# A minibinder against a Bullifex DNA methyltransferase

## The target surface

The binder covers a surface of methylated-DNA--[protein]-cysteine S-methyltransferase from Bullifex where short helices and loops present a nonpolar patch bordered by charged side chains. All structures and outcomes here come from prediction, not measurement, and real binding may differ.

Target sequence: MTTSISTIVGELFISGDESFITEVTLEKKELTGSNPLLDSAKSQLSEYFDGTRKVFDLPLDLSKLTSFQKKVLQCCAKIPYGETLTYKDIALLIGNPRASRAVGNALHNNPIMIIIPCHRVLAKHSDGGFAFGLEVKSKLLKLESGQK

Starting binder, 73 residues: EEEEEEEGEGELFSPEEIIRILRIVAYIAKDFEEEERERIAELLAKRLKVDPEWAKEMLRRFVKKHKEEEAQQ

Structure prediction before any mutation:
């Protein structure tokens, strides 16, 4: 099932079944319905964009990813709200210190954006890349930096 | 020799950045085996240009702190 919410970065499409979230994307999707888990995901994401939620409590399905992608995304998921690491930091953490470019590719293909916070991974001297453009990444980082 | 890394030559980290990176890495690696955390600390020490034994000790201290905080929730 797929539902959506409107956000400061655009219409966010949320997909899953009754047990797991499978996708969160800005790529347009056909809306097919919701369920209690998807309603919870919509609520938590709305709270994130309101600046009141820093941690998600949602079950995610990563079973379709390669072992390497799963390692990268599971590591990325642990980066705290408002913090950042570099691609090299992730490569070190997953035991492949020379694989920072491959880390970038895995993050680019993250199926569950924001909940798995690939926007929190940067190059040392730049924002790096991002699947949906650097403007979206900048907005997410700015939200989390607490421009109080 | 071939390098796969992003450009990182002559990188300097402020003391605050070093502590921040170690704290965040400790949080992420808190459930890793101690041997694996020690390897990570050595690699980080090289990248951050700090003493590897100091980095290992700092990582151990942050892991202990994170686990204590987790147990109080």

The binder's helix 1 lies across the target's Lys78, Ile79, Pro80, Glu83, Leu85 and Leu93. Helix 2 meets the target's stretch from Thr86 to Pro97, and the binder's amino-terminal loop reaches the target's Lys88 and Lys124. Each candidate carries edits to the binder and is compared with the working design, the best one so far.

## Helix 1 and the amino-terminal loop

In the candidate with valine in place of Ile24, glycine in place of Ala26 and valine in place of Ile28, binding is predicted to be stronger than in the starting design. Val24 still packs against the target's Glu83 and Leu85, and Val28 against its Lys78, Ile79 and Leu93. Position 26 has no steady contact either way. Shorter side chains may let the helix sit more comfortably, but no single edit can be credited. This becomes the working design.

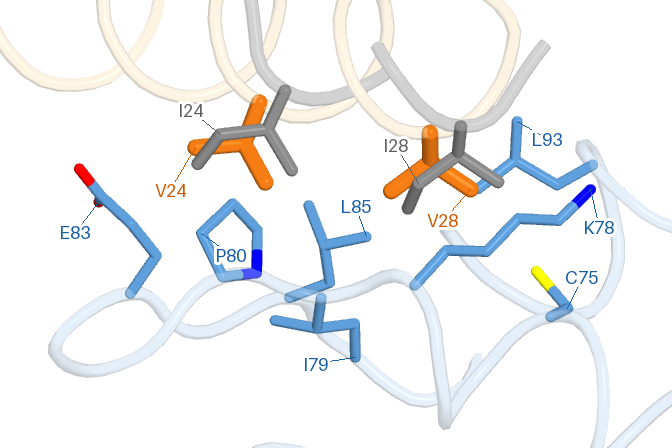
Valine in place of Ile24 and Ile28 near the target's Ile79, Leu85 and Leu93, with old side chains gray, new ones orange and target residues blue. Each close-up shows one of several predicted models, with close polar atoms joined by dashes; the text follows the consensus of the predictions, so the two can differ.

If we introduce arginine in place of Glu5, isoleucine in place of Leu12 and glutamate in place of Arg23, we expect looser binding. Position 23 loses its salt bridge to the target's Glu83 and now bears the same charge as that residue, a likely cause. The binder's Arg20 takes up a bridge to Glu83 and Ile12 gains a backbone hydrogen bond to the target's Lys124, apparently without making up the loss. Arg5 finds no steady partner.

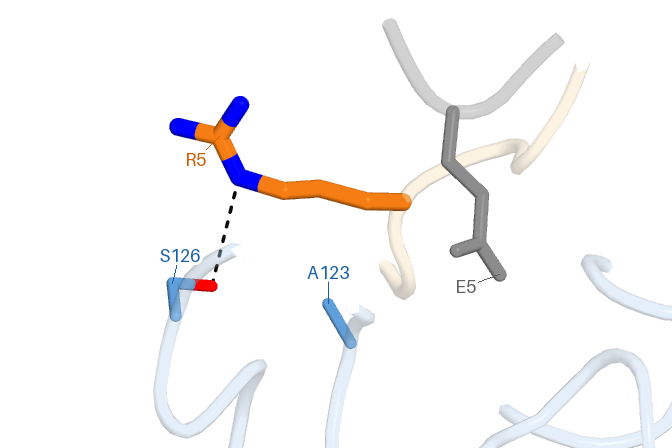
Arginine in place of Glu5, overlaid near the target's Ala123 and Ser126.

## Helix 2 beside the target's Lys88

Our model suggests that histidine in place of Arg47 enhances recognition of the target. Arginine hydrogen-bonds to the target's Thr86, forms a salt bridge with its Asp89 and packs against its Lys88. Histidine gives up the polar bonds and rests on the target's Lys88 and Leu92, while the binder's Val28 gains contact with the target's Cys75. A compact, mostly neutral ring may suit the neighborhood of a lysine better than another positive charge. His47 joins the working design.

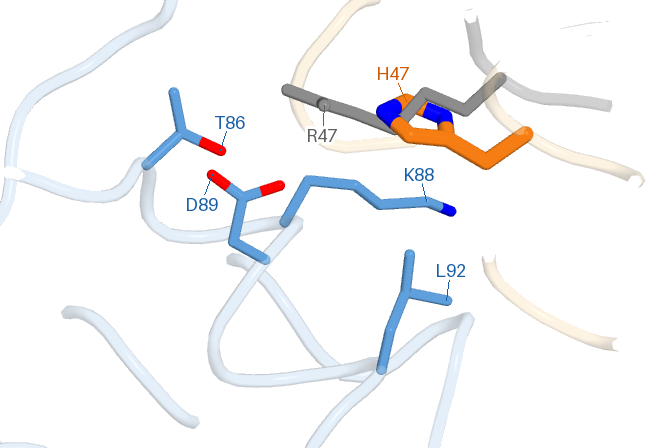
Histidine in place of Arg47, with the target's Thr86, Lys88, Asp89 and Leu92.

The candidate with threonine in place of Ile21, tryptophan in place of Phe32 and arginine in place of His47 is predicted to lose affinity. Arg47 recovers its polar bonds, Trp32 packs against the target's Leu93, and position 21 still only grazes the target's Asp89. However, the binder shifts: Val28 leaves the target's Cys75 and Leu93, and Leu43 leaves its Pro97. Reversing the histidine edit probably contributes.

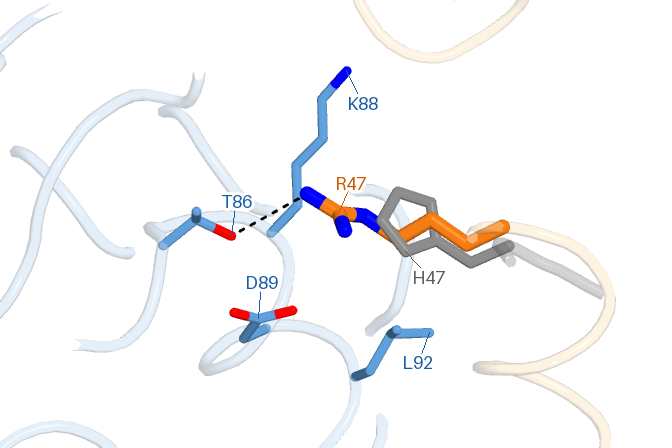
Arginine in place of His47, with the target's Thr86, Lys88, Asp89 and Leu92.

## Helix 1 and its flanking loops

With tyrosine in place of Val24, the modelled bond with the target is far weaker than in the working design. Valine fits against the target's Glu83 and Leu85, whereas the tyrosine variant cannot be placed with confidence. The site probably lacks room for an aromatic ring.

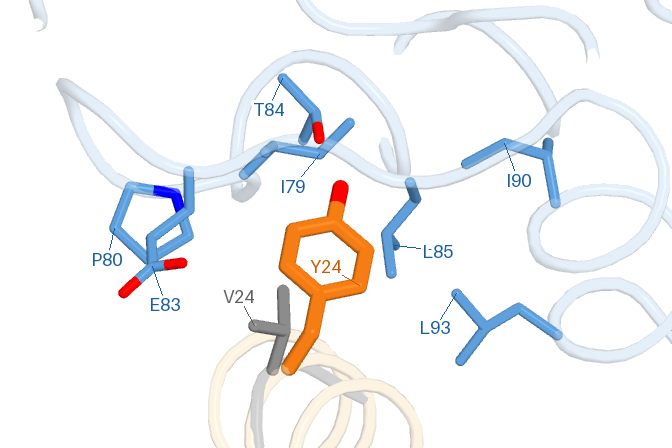
Tyrosine in place of Val24, overlaid on the earlier pose near the target's Pro80, Glu83 and Leu85.

If we introduce tyrosine in place of Glu9, predicted binding holds about steady. Neither side chain makes lasting contact with the target, which probably explains the tolerance. The working design keeps Glu9.

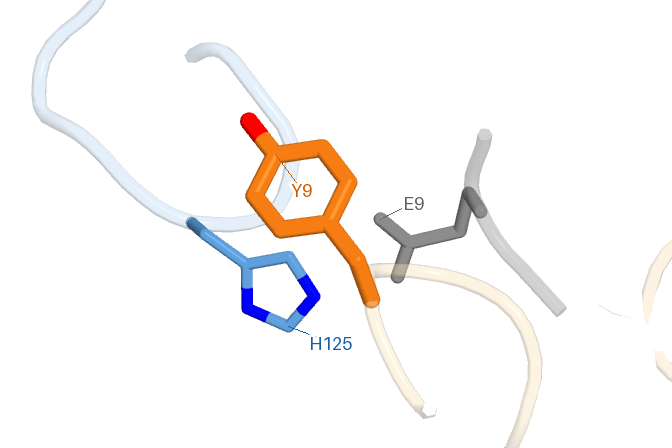
Tyrosine in place of Glu9, overlaid near the target's His125.

Our model suggests that histidine in place of Arg23 greatly hinders recognition. The salt bridge to the target's Glu83 disappears and no steady contact replaces it. Histidine seems too short and too weakly charged for this role.

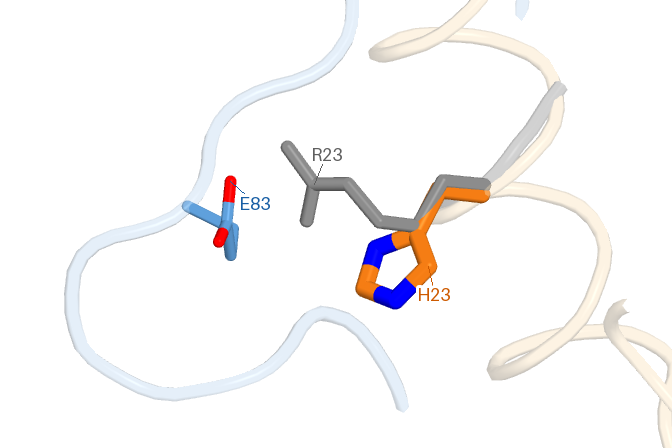
Histidine in place of Arg23, with the target's Glu83.

The candidate with phenylalanine in place of Tyr27, threonine in place of Ala29 and tryptophan in place of Phe32 loses predicted affinity. Phe27 stays on the target's Pro80, and position 29 still just brushes its Leu93. Trp32 again packs against Leu93, and again the binder's Val28 loses that contact; Leu44 also leaves the target's Leu92. The larger ring may displace existing packing, though it is never tested alone.

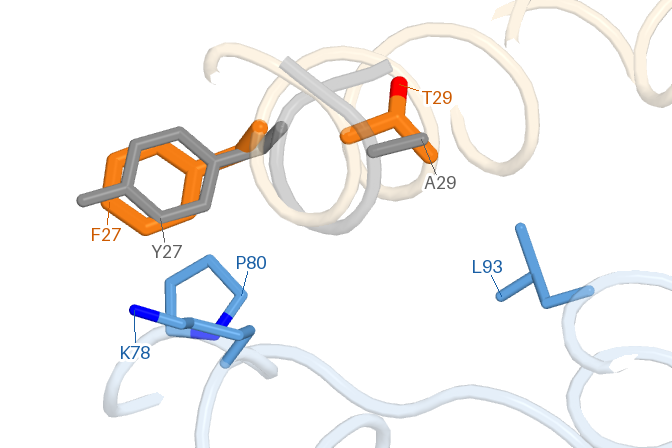
Phenylalanine in place of Tyr27 and threonine in place of Ala29, with the target's Lys78, Pro80 and Leu93.

With aspartate in place of Glu4, glutamine in place of Glu5 and leucine in place of Tyr27, binding is computed to be weaker than in the working design. Position 4 trades a faint contact with the target's Lys88 for faint ones with its Pro97 and Arg98, and position 5 remains free. Leu27 still packs against the target's Pro80. Aromatic rings often stack well on proline, but the contacts do not establish a cause.

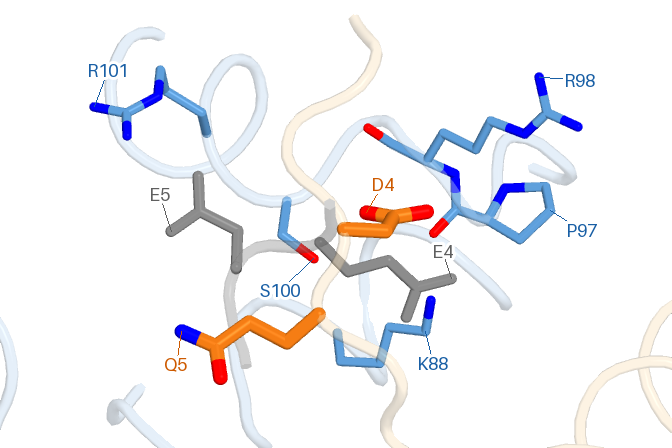
Aspartate in place of Glu4 and glutamine in place of Glu5, with the target's Lys88, Pro97 and Arg98.

If we introduce glutamine in place of Glu6, we expect essentially unchanged binding. Neither residue holds a steady contact with the target here, so the charge appears to matter little. Glu6 stays.

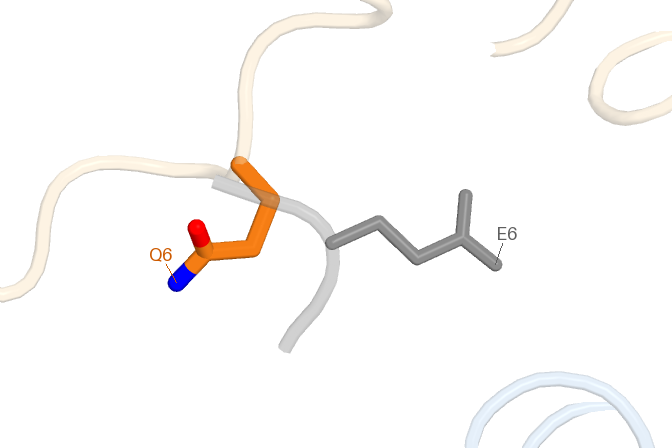
Glutamine in place of Glu6 in an overlay, with no target residue close enough to draw.

## The charged borders

Our model suggests that histidine in place of Tyr27, arginine in place of His47 and methionine in place of Arg61 together hinder recognition. His27 remains on the target's Pro80, position 61 has no steady contact, and Arg47 regains its bonds to the target's Thr86 and Asp89. Meanwhile Val25 loses the target's Leu93 and Val28 its Cys75. The Cys75 contact vanishes in both candidates that restore arginine, hinting that position 47 influences how helix 1 sits.

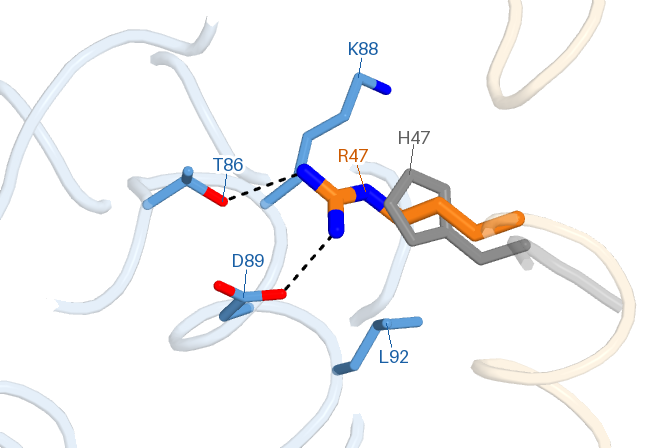
Arginine in place of His47 beside the target's Thr86, Lys88, Asp89 and Leu92.

The candidate with alanine in place of Arg23 is predicted to lose much of its affinity. The salt bridge to the target's Glu83 is gone and the binder shifts. Since glutamate, histidine and alanine all forfeit this bridge, a long, positive side chain appears to anchor the helix.

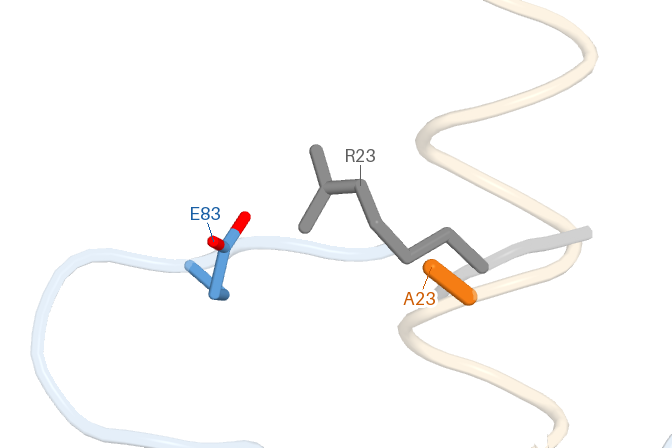
Alanine in place of Arg23, with the target's Glu83.

## The nonpolar patch and its surroundings

With glutamine in place of Val28, the predicted bond with the target is far weaker than in the working design. Valine nestles among the target's Cys75, Lys78, Ile79 and Leu93, while the glutamine variant has no reliable placement. Burying a longer, polar side chain in this largely nonpolar hollow is probably costly.

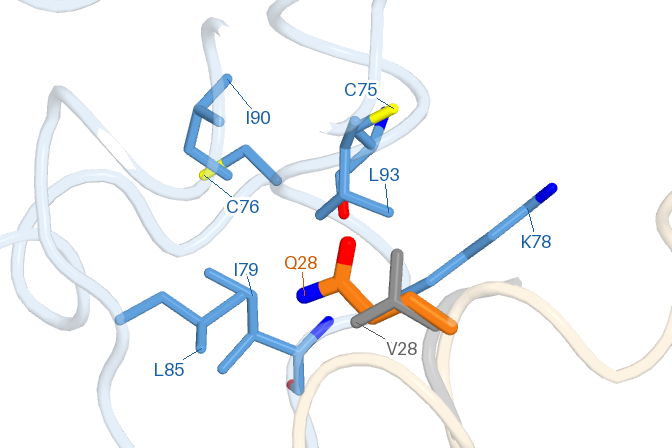
Glutamine in place of Val28, overlaid on the earlier pose near the target's Cys75, Lys78, Ile79 and Leu93.

If we introduce methionine in place of Val25, we expect much looser binding. Methionine keeps valine's contact with the target's Leu93 and also reaches its Leu85 and Asp89, but the binder's Leu44 comes off the target's Leu92. The extra length may crowd out helix 2, so touching more of the target need not mean a better fit.

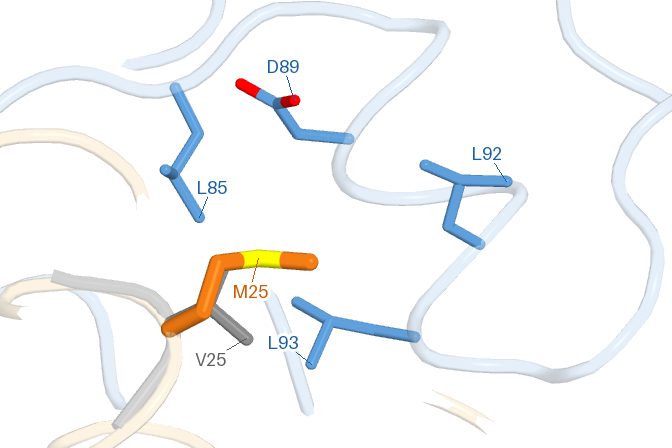
Methionine in place of Val25, with the target's Leu85, Asp89, Leu92 and Leu93.

Our model suggests that serine in place of Glu6, threonine in place of Glu9 and tyrosine in place of Leu43 together greatly hinder recognition. The loop positions stay unengaged. Tyr43 keeps leucine's contacts with the target's Leu92 and Pro97 and adds its Gly95. The contacts do not explain the drop, though tyrosine is the likelier cause because both loop positions tolerate other edits.

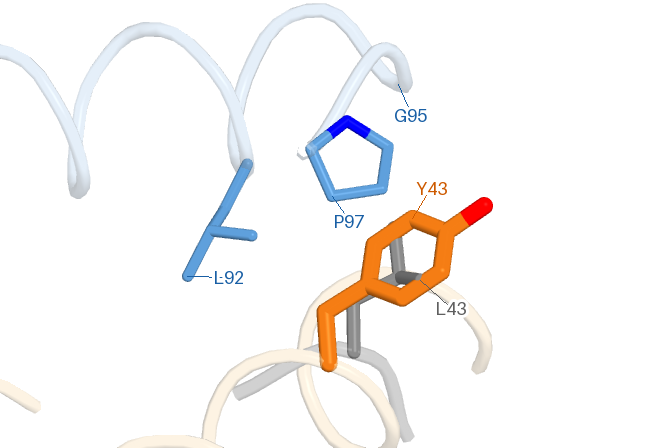
Tyrosine in place of Leu43, with the target's Leu92, Gly95 and Pro97.

The candidate with lysine in place of Glu6, arginine in place of Val24 and tyrosine in place of Val28 suffers a large predicted loss of affinity. No dependable binding arrangement emerges. Glu6 has no steady contact to lose, but both valines pack against the target, and their bulky replacements probably cannot fit.

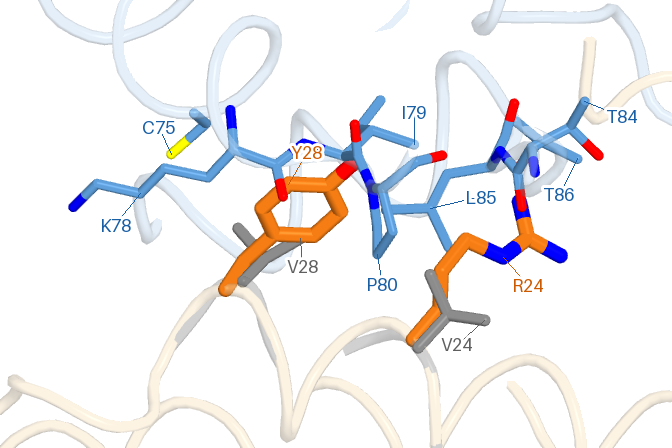
Arginine in place of Val24 and tyrosine in place of Val28, overlaid on the earlier pose near the target's Cys75, Ile79 and Leu85.

With valine in place of Glu5, methionine in place of Phe13 and isoleucine in place of Val24, modelled binding is far weaker than in the working design. Met13 loses phenylalanine's packing on the target's Lys124, and position 5 stays free. Ile24 touches the target's Glu83 and Leu85, as valine does. Either the lost ring or the added bulk at position 24 could be responsible.

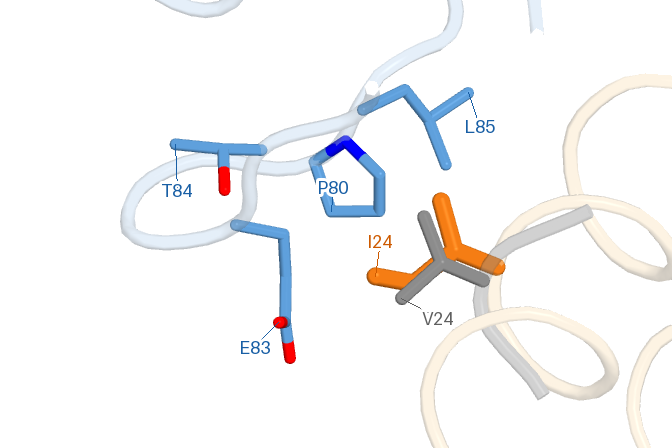
Isoleucine in place of Val24, with the target's Pro80, Glu83, Thr84 and Leu85.

If we introduce tryptophan in place of Phe13, alanine in place of Val24 and glutamine in place of His47, we expect much looser binding. The model cannot settle on a position for the binder. The original residues pack against the target's Lys124, Leu85 and Leu92, respectively. Alanine may underfill its site, but the effects cannot be separated.

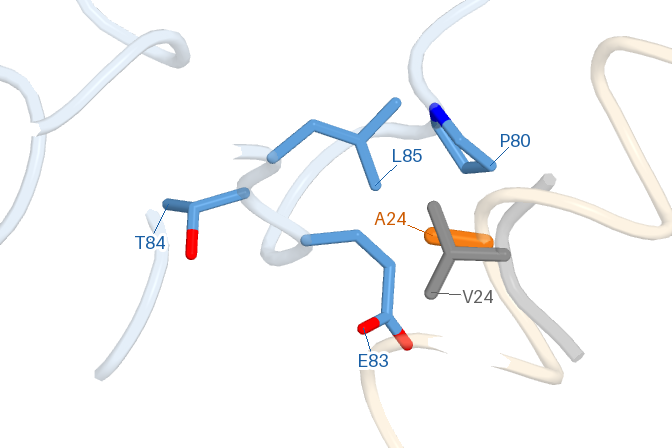
Alanine in place of Val24, with the target's Pro80, Glu83, Thr84 and Leu85.

Our model suggests that glycine in place of Arg39, phenylalanine in place of Ile40 and alanine in place of Leu44 together greatly hinder recognition. Arg39 only skims the target's Gly95, but Ile40 and Leu44 rest on its Leu93 and Leu92, and the variant yields no trustworthy complex. Enlarging one packing residue while shrinking another plausibly spoils the fit, and glycine may destabilize the helix.

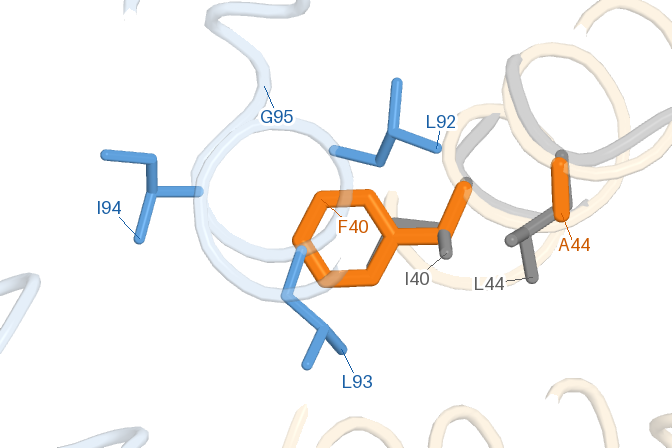
Phenylalanine in place of Ile40 and alanine in place of Leu44, overlaid on the earlier pose near the target's Leu92 and Leu93.

## What this surface asks of a binder

The best design carries Val24, Gly26, Val28 and His47. It has a confidently modelled interface and is predicted to bind far better than the starting design.

Final sequence: EEEEEEEGEGELFSPEEIIRILRVVGYVAKDFEEEERERIAELLAKHLKVDPEWAKEMLRRFVKKHKEEEAQQ

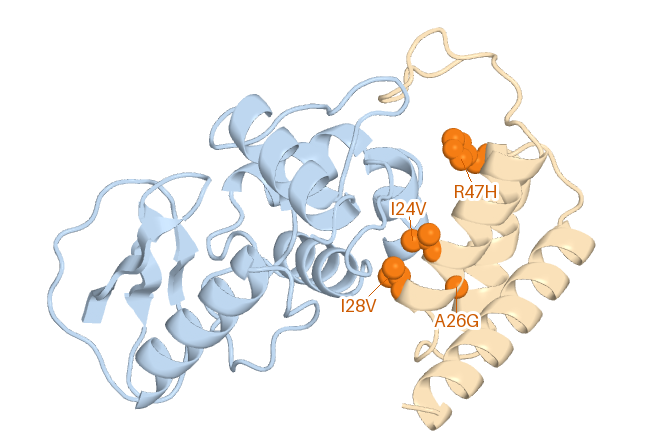
The final complex, with the target pale blue, the binder pale orange and side chains that differ from the start as orange spheres.

The predictions favor compact nonpolar side chains on helix 1: Val24 against the target's Glu83 and Leu85, Val25 against its Leu93, and Val28 among its Cys75, Lys78, Ile79 and Leu93. On helix 2, they favor aliphatic Ile40, Leu43 and Leu44 over the target's Leu92, Leu93 and Pro97, and histidine over arginine at position 47.

At the border, they favor Arg23 paired with the target's Glu83. The binder's Arg20 hydrogen-bonds to the backbone of the target's Thr84, and Glu11 engages its Lys124 and His125. Tyr27 on the target's Pro80 and Phe13 on its Lys124 seem worth keeping, although neither is edited alone. Binder positions 6 and 9 tolerate the single edits tried.

The predictions argue against losing the Arg23 salt bridge, placing bulky side chains at positions 24 and 25 or a long polar one at 28, and adding contacts at the expense of existing packing on the target's Leu92 and Leu93.